# Changing a minibinder against a Nocardioides DUF1949 protein

The target is a DUF1949 domain-containing protein from Nocardioides.

Target sequence: MRAALEAAGTRERRLLREVGLEVEHAEAGRVEGELRSRGVELLDVQWGASVHLVLGVAPSDDAATRALLAEVTAGAAEPVALGERWVDVGGVAGA

Starting binder sequence: SAVANLILQIRAFLEFRRWFRENYPEVFRRWLRRRRGEEEEEEGLSELERRILYSFRFWRAKYRRRARRLIREEGSEELRRLLEEIQA

The predicted pose of the binder on its target:
């Protein structure tokens, strides 16, 4: 820990899991708002026939976030694991 | 049937993957390196490239999940072969 911090200066990195969530247009605003109010990091929104939300999820929050998604969508949405990436601590996760 | 429909969808996805690899080889190669755990430089993607990469990642993940489920529930040698191809 300490040696890694000294090698990188003061930069720390955290692992972020990217999760895709497909929601209907009618629900998108509500779902997005609830996720943001609960502190879920939203990386992107992409749209087509339906709305796709891209979430950034720390590994330690994975189970809690999936439970929240089931609650918010009444079990209708099926979250999709897109992959993982490392991000700088305290920065905007979109980088 | 559900198995037959998924097979057709996966074959269409593999055609999309071929197109992606051929037309955006640098983006595809960077995704491969990232998947293998190699770090990327700070180079950004264009908006179009970002959307293409997202579509590829989303559908790949979704079809992997669906194939695994149907292989478990119904068994299918063709789905097993296609799943291996998706994951290559």
């Amino acid at each position: 820990m300490r040696a890694a911090l000294e090698a990188a200066g003061t930069r720390e990195r955290r692992l972020l899991r990217e999760v895709g969530l497909e929601v209907e247009h009618a629900e998108a605003g509500r779902v997005e708002g609830e996720l943001r109010s609960r502190g879920v990091e939203l990386l992107d929104v992409q749209w087509g026939a339906s709305v796709h939300l891209v979430l950034g999820v720390a590994p330690s929050d994975d189970a809690a976030t999936r439970a929240l998604l089931a609650e918010v969508t009444a079990g209708a949405a099926e979250p999709v694991a897109l992959g993982e990436r490392w991000v700088d601590v305290g920065g905007v996760a979109g980088a | 049937s559900a198995v037959a429909n998924l097979i057709l969808q996966i074959r269409a996805f593999l055609e999309f993957r071929r197109w992606f690899r051929e037309n955006y080889p640098e983006v595809f190669r960077r995704w491969l390196r990232r998947r293998r755990g190699e770090e990327e430089e700070e180079e950004g993607l264009s908006e179009l490239e970002r959307r293409i990469l997202y579509s590829f990642r989303f559908w790949r993940a979704k079809y992997r999940r669906r194939a695994r489920r149907l292989i478990r529930e119904e068994g299918s040698e063709e789905l097993r072969r296609l799943l291996e191809e998706i994951q290559a």

All structures here are computed, and every binding outcome is inferred from them rather than measured.

1. The starting design, the first parent, has no reliable placement on the target, so its contacts are unknown. Arg34Gly/Glu39Asp/Tyr54His changes its second helix, a loop and its third helix, respectively. True or false: this variant is predicted to outperform the parent in binding. False, it is predicted to underperform. It cannot be placed reliably either, so no contacts explain why.

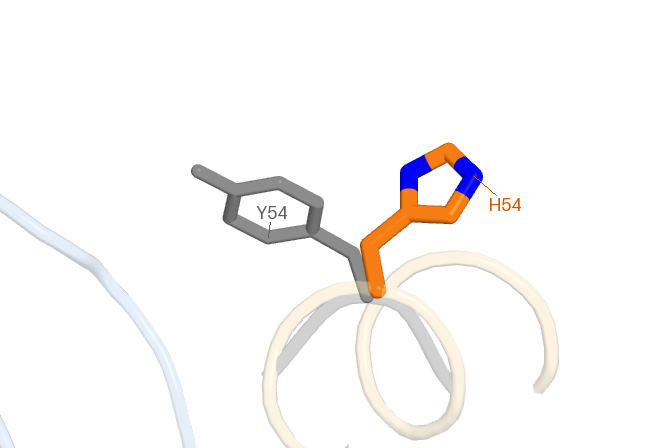
Tyr54His, with the parent overlaid on the variant's pose, the old side chain gray and the new orange; target residues, otherwise blue, are too distant to draw. These views use one predicted model apiece and draw its polar contacts as dashes; the discussion ignores those that don't recur across predictions.

2. Glu39Gln/Tyr54Ser neutralizes a loop charge and swaps an aromatic ring on helix 3 for a small polar group. Is this variant predicted to be the better binder? No, it is predicted to be worse. Neither design has a dependable pose, which leaves the cause open.

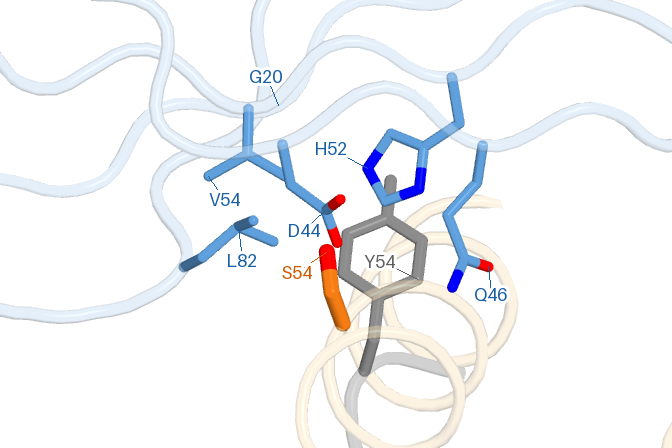
Tyr54Ser beside target Gln46, His52 and Val54.

3. Arg34Val/Arg51Gln removes positive charges from helices 2 and 3, neither with a known partner. True or false: these changes would boost predicted affinity. False; it goes down. The binder still finds no settled position from which to read a reason.

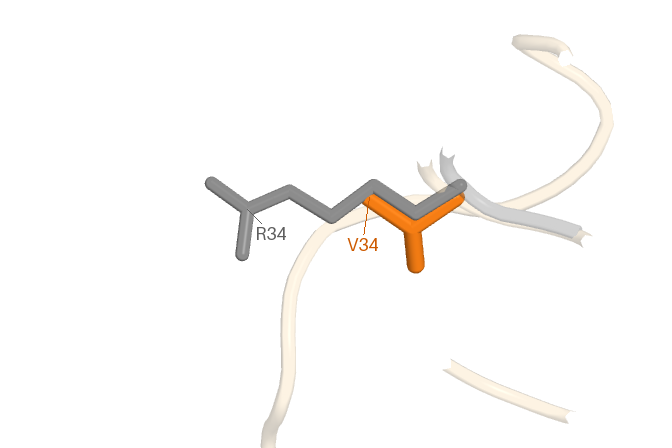
Arg34Val, with the parent overlaid on the variant's pose and no target residue nearby.

4. Tyr54Arg/Glu74Thr makes helix 3 more positive at two sites whose contacts are unknown. What is the predicted consequence for binding? Decline. The docking remains too uncertain to say why.

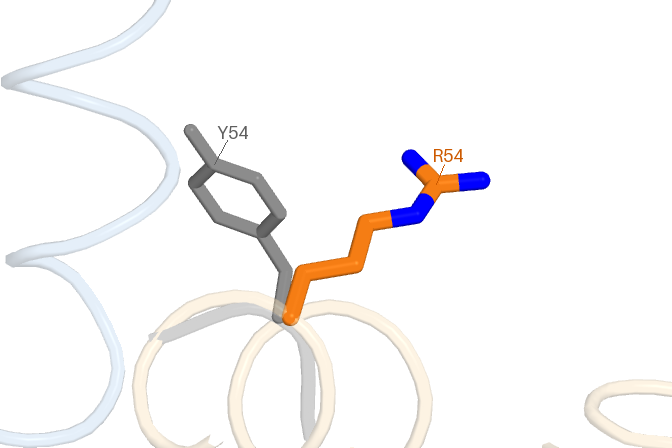
Tyr54Arg, with the parent overlaid on the variant's pose and no target residue in range.

5. Arg34Phe/Glu39Gln/Arg51Met replaces two arginines of the unplaced parent with hydrophobic residues and neutralizes a loop glutamate. Is it expected to enhance or reduce affinity? It is expected to reduce it, again without a trustworthy pose. The starting design remains the parent.

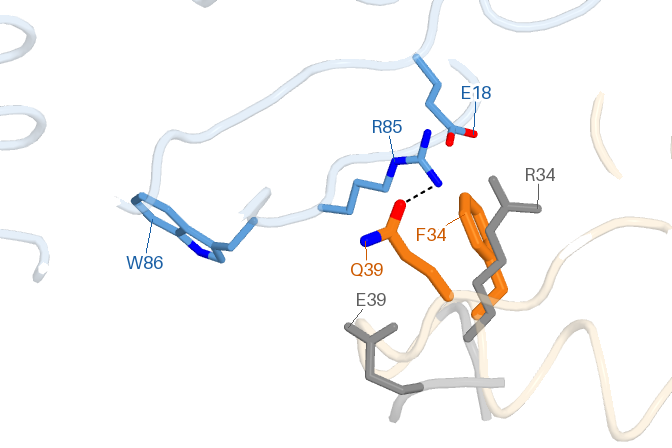
Arg34Phe/Glu39Gln near target Glu18, Arg85 and Trp86, with the parent overlaid on the variant's pose.

6. Phe58Tyr/Arg65Gln adds a ring hydroxyl and trades a charge for an amide, at helix 3 sites with no known contacts. True or false: this variant is predicted to bind better than the parent. True, far better, and it becomes the parent. Helix 3 now docks against the target's strands. Tyr58 rests on target His52, Val80 and Leu82, while Gln65 hydrogen-bonds to the backbone of target Pro79 and Ala81. Ring packing and backbone bonds probably fix the helix in place, though neither change can be credited alone.

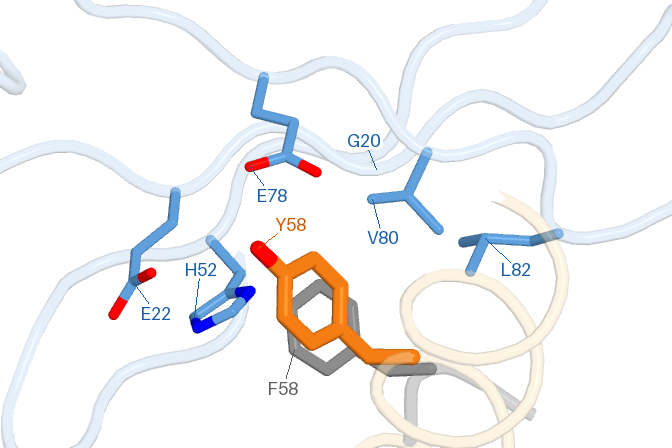
Phe58Tyr among target His52, Glu78, Val80 and Leu82.

7. Tyr54Arg/Gln65Asn/Arg66Met alters helix 3. Tyr54 lies against target Gln46, His52 and Val54 and hydrogen-bonds to that histidine, Gln65 bonds to the target backbone, and Arg66 forms a salt bridge with target Glu78. Is the variant predicted to be the better binder? No, far worse, and the defined pose disappears. Arginine may fit the ring's site poorly, asparagine may fall short of the backbone, and methionine cannot form a salt bridge.

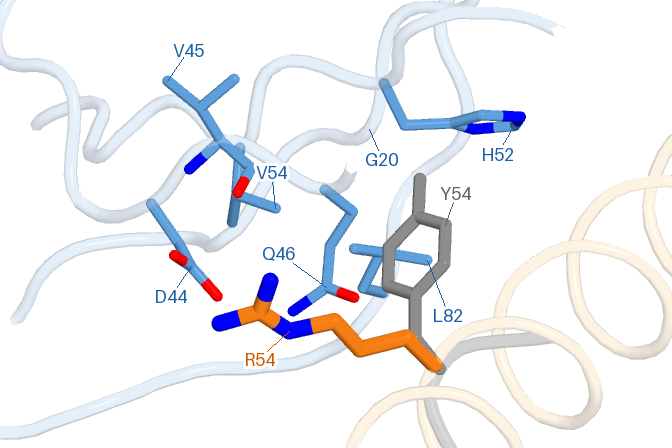
Tyr54Arg overlaid on the parent's pose, near target Gln46, His52 and Val54.

8. Arg34Tyr/Arg57Ser/Arg66His replaces three binder arginines. Arg34 sits near the like charge of target Arg85, while Arg57 and Arg66 on helix 3 form salt bridges with target Glu18 and Glu78, respectively. True or false: computed affinity would rise. False; it falls sharply, and the binder can no longer be placed reliably. Losing both bridges probably outweighs any relief from repulsion.

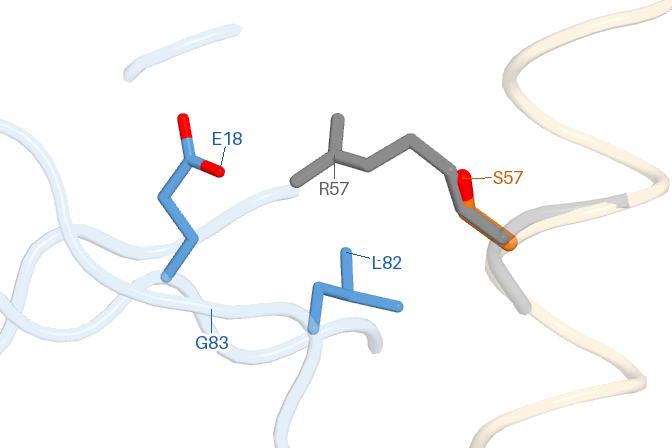
Arg57Ser overlaid on the parent's pose, near target Glu18, Leu82 and Gly83.

9. Glu47Leu/Ile52Val/Tyr54Leu changes two helix 3 residues with no lasting contacts, plus the tyrosine on target Gln46, His52 and Val54. Which word describes the predicted effect on binding? Improvement, and this variant becomes the parent. Leu54 keeps the same packing partners without the hydrogen bond, suggesting that nonpolar fit matters more there. Leu47 grazes target Gln46, and Val52 has no regular partner. Binder Tyr58 gains target Gly20 and Leu21 and leaves Leu82, which binder Arg57 picks up. Lys62 loses target Val80, and Gln65 its bond to target Ala81. The changes' separate shares are unknown.

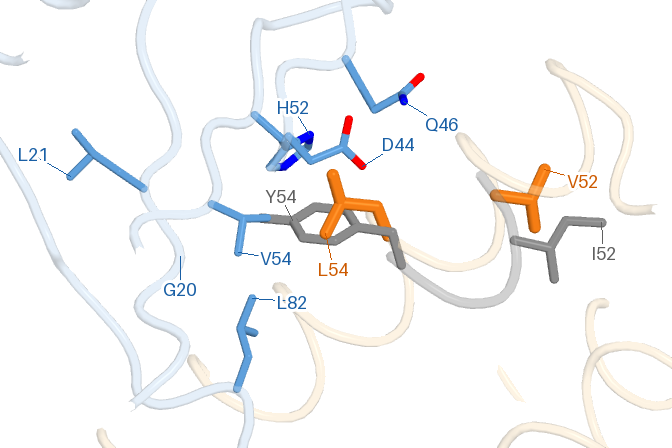
Tyr54Leu/Ile52Val with target Gln46, His52, Val54 and Leu82.

10. Tyr58Phe/Gln65Gly removes a hydroxyl and an amide side chain. Tyr58 covers target Gly20, Leu21, Glu22, His52 and Val80 and hydrogen-bonds to the Glu78 backbone; Gln65 bonds to the backbone of target Pro79. Is the pair expected to enhance or reduce affinity? It is expected to reduce it. Phe58 retains most of the packing, but both bonds vanish, and binder Leu54, Lys62 and Arg66 lose some packing. A new bond from Arg64 to the backbone of target Ala81 apparently cannot compensate.

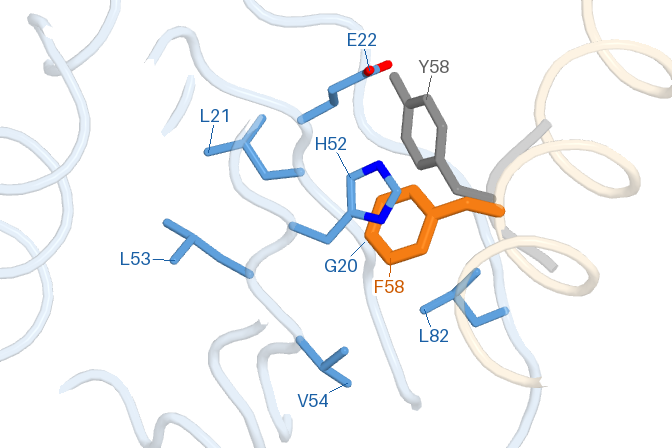
Tyr58Phe against target Gly20, Leu21, His52 and Leu82.

11. Arg51Met/Arg66His affects opposite ends of the contact face of helix 3. Arg51 lies along target Gln46 and hydrogen-bonds to the Trp47 backbone, while Arg66 leans on target Glu78 and pairs with its charge. True or false: the variant is predicted to outperform the parent. False, it is predicted to underperform by a wide margin. Met51 keeps the packing but cannot make the bond, and His66 has no stable contact. Binder Tyr58 and Lys62 also let go of target Glu78, so both ends probably loosen.

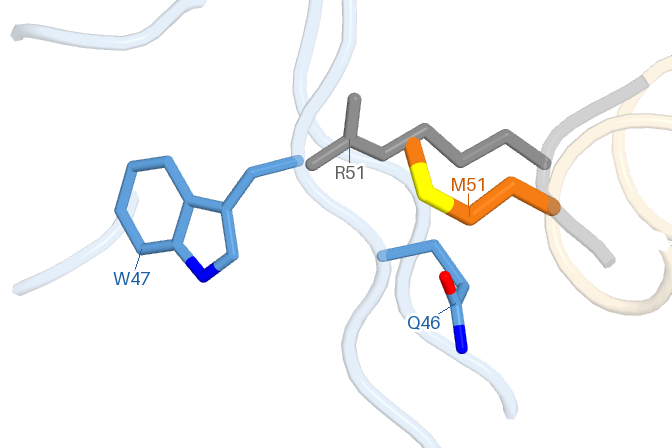
Arg51Met beside target Gln46 and Trp47.

12. Leu48Glu/Arg50Gln/Trp59Gln also falls on helix 3. Leu48 has no consistent partner, Arg50 brushes target Gln46, and Trp59 skims target Glu22 and His52. Is this variant predicted to be the better binder? Yes, and it becomes the parent. Gln50 hydrogen-bonds to target Gln46, while Glu48 and Gln59 make no lasting contact. Amides can both donate and accept hydrogen bonds, so the glutamine pairing is a plausible reason, although removing two hydrophobic side chains may also contribute.

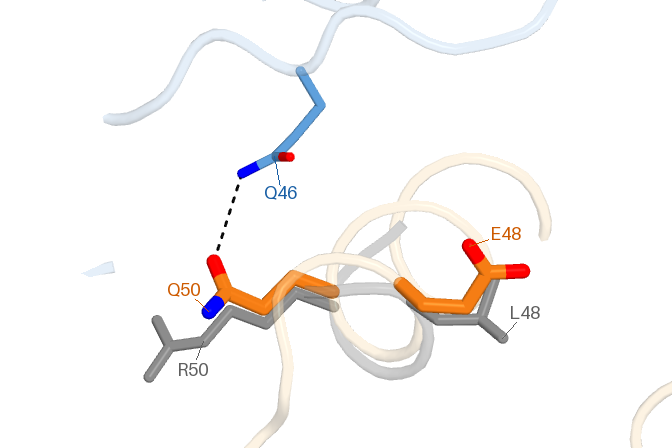
Arg50Gln/Leu48Glu with target Gln46.

13. Arg51Glu/Arg57Gln/Lys62Arg changes three basic binder residues. Arg51 contacts target Gln46 and Trp47, bonding to the latter's backbone. Arg57 bridges to target Glu18 and holds Leu82 by packing and a backbone bond, and Lys62 rests on target Glu78. True or false: modelled affinity would increase. False; it drops steeply. Glu51 keeps only target Gln46, and Gln57 scarcely reaches target Leu82. Arg62 adds a salt bridge to target Glu22, which seems too little to replace the lost arginine contacts.

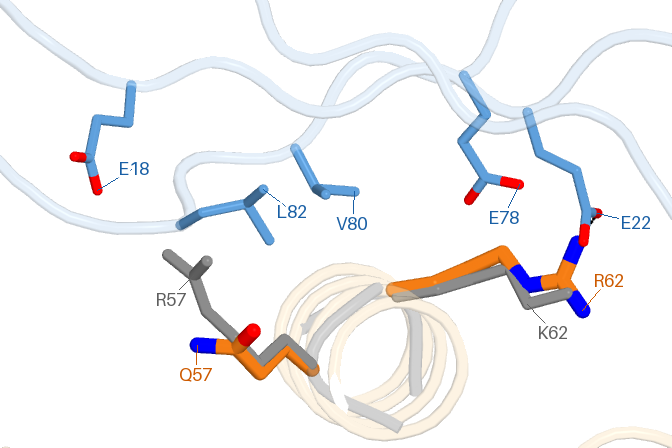
Lys62Arg/Arg57Gln with target Glu18, Glu22, Glu78 and Leu82.

14. Leu54Met/Gln65Arg/Arg69Ala replaces the leucine on target Gln46, His52 and Val54, the glutamine bonded to target Pro79, and a helix 3 arginine with no regular partner. What happens to predicted binding? Decline, and a large one, with no dependable pose left. Arg65 was also present in the unplaced starting design, which makes it a suspect, but the other changes cannot be cleared.

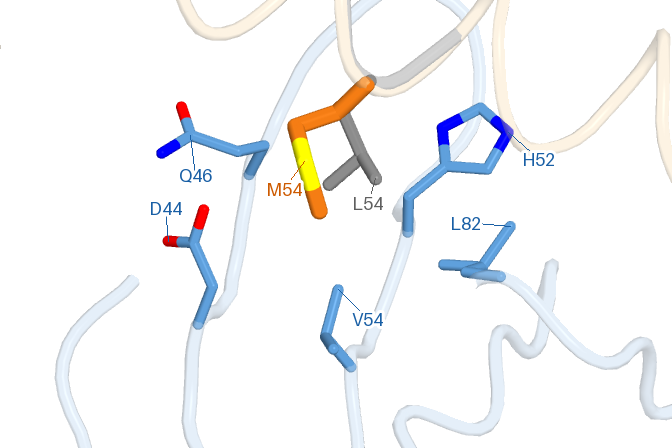
Leu54Met overlaid on the parent's pose, near target Gln46, His52 and Val54.

15. Arg17Glu/Ser55Gly reverses a helix 1 charge that has no stable target contact and removes a helix 3 side chain that just reaches target His52. Is it expected to enhance or reduce affinity? It is expected to do neither, so the parent stays. Glu17 has no partner and Gly55 still brushes the histidine, suggesting that neither side chain contributes much.

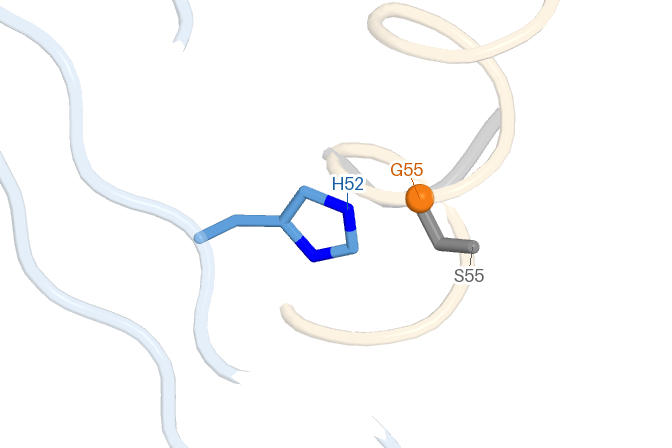
Ser55Gly beside target His52.

16. Leu47Glu/Tyr58Val restores a glutamate where leucine grazes target Gln46, and shrinks the residue spanning target Gly20, Leu21, Glu22, His52 and Val80. True or false: the variant is predicted to bind better than the parent. False, it is predicted to bind worse. Val58 reaches only target His52 and Leu82 and lacks the tyrosine's bond to the Glu78 backbone. Binder Arg51 also loses its bond to target Trp47. Glu47 keeps the light contact, so the missing ring is the likelier cause.

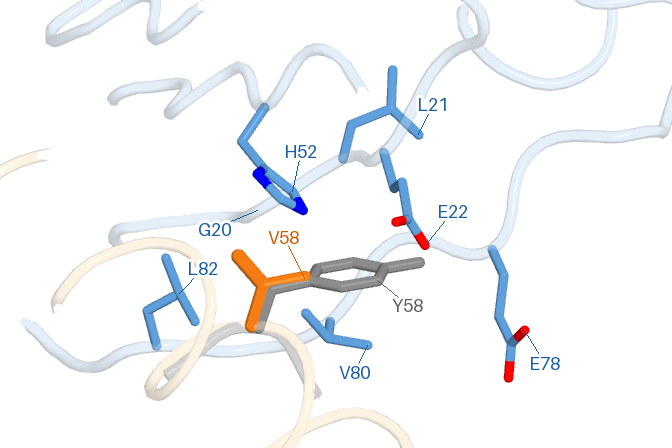
Tyr58Val among target Gly20, His52, Glu78, Val80 and Leu82.

17. Ser55Gly/Glu84Ala trims the serine bordering target His52 and a helix 4 glutamate with no lasting contact. True or false: these changes would boost predicted affinity. False; it stays about level, and the parent is kept. Gly55 still skims the histidine and Ala84 has no partner. Binder Arg64 gains a bond to the backbone of target Ala81, without evident benefit.

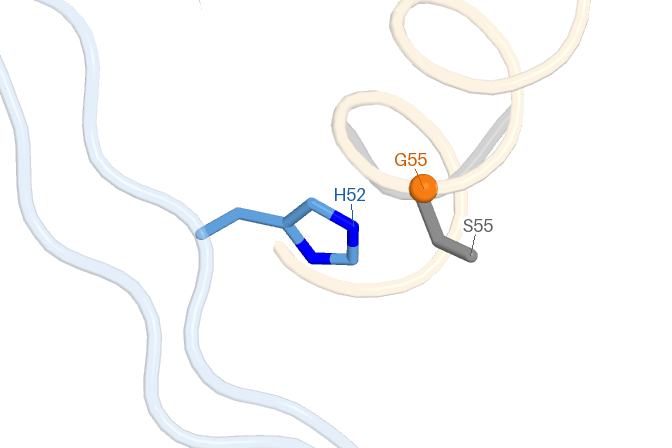
Ser55Gly next to target His52.

The best design overall is variant 12, predicted to bind far better than the start. It carries Phe58Tyr/Arg65Gln, Glu47Leu/Ile52Val/Tyr54Leu and Leu48Glu/Arg50Gln/Trp59Gln.

Final binder sequence: SAVANLILQIRAFLEFRRWFRENYPEVFRRWLRRRRGEEEEEEGLSLEEQRVLLSFRYQRAKYRQRARRLIREEGSEELRRLLEEIQA

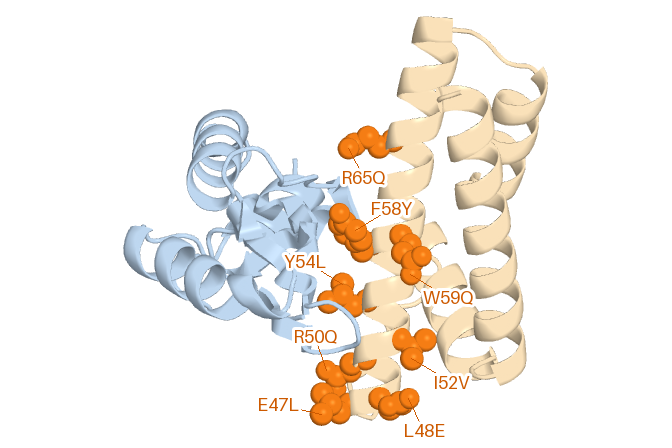
The final complex, with the target pale blue, the binder pale orange and side chains that differ from the start as orange spheres.

The predictions favor one helix laid against the target's strands, with packing in the middle and polar bonds at each end. In the middle, they favor tyrosine at binder position 58, whose ring covers the patch around target Gly20, His52 and Val80 and which also bonds to the Glu78 backbone. Beside it, Leu54 fits against target Gln46, His52 and Val54, and Ala61 meets target Val80.

At one end, they favor binder Gln50 and Arg51, bonding to target Gln46 and the Trp47 backbone. At the other, they favor Gln65 reaching the backbone of target Pro79. Long basic side chains suit the target's glutamates, with binder Arg57 at Glu18 and binder Lys62 and Arg66 at Glu78.

Binder positions 17, 55 and 84 appear tolerant. Every variant combines changes, so preferences at single positions remain inferences. Within that limit, the predictions disfavor removing the ring or hydroxyl of Tyr58, replacing Gln65, or giving up the arginines at 51, 57 and 66.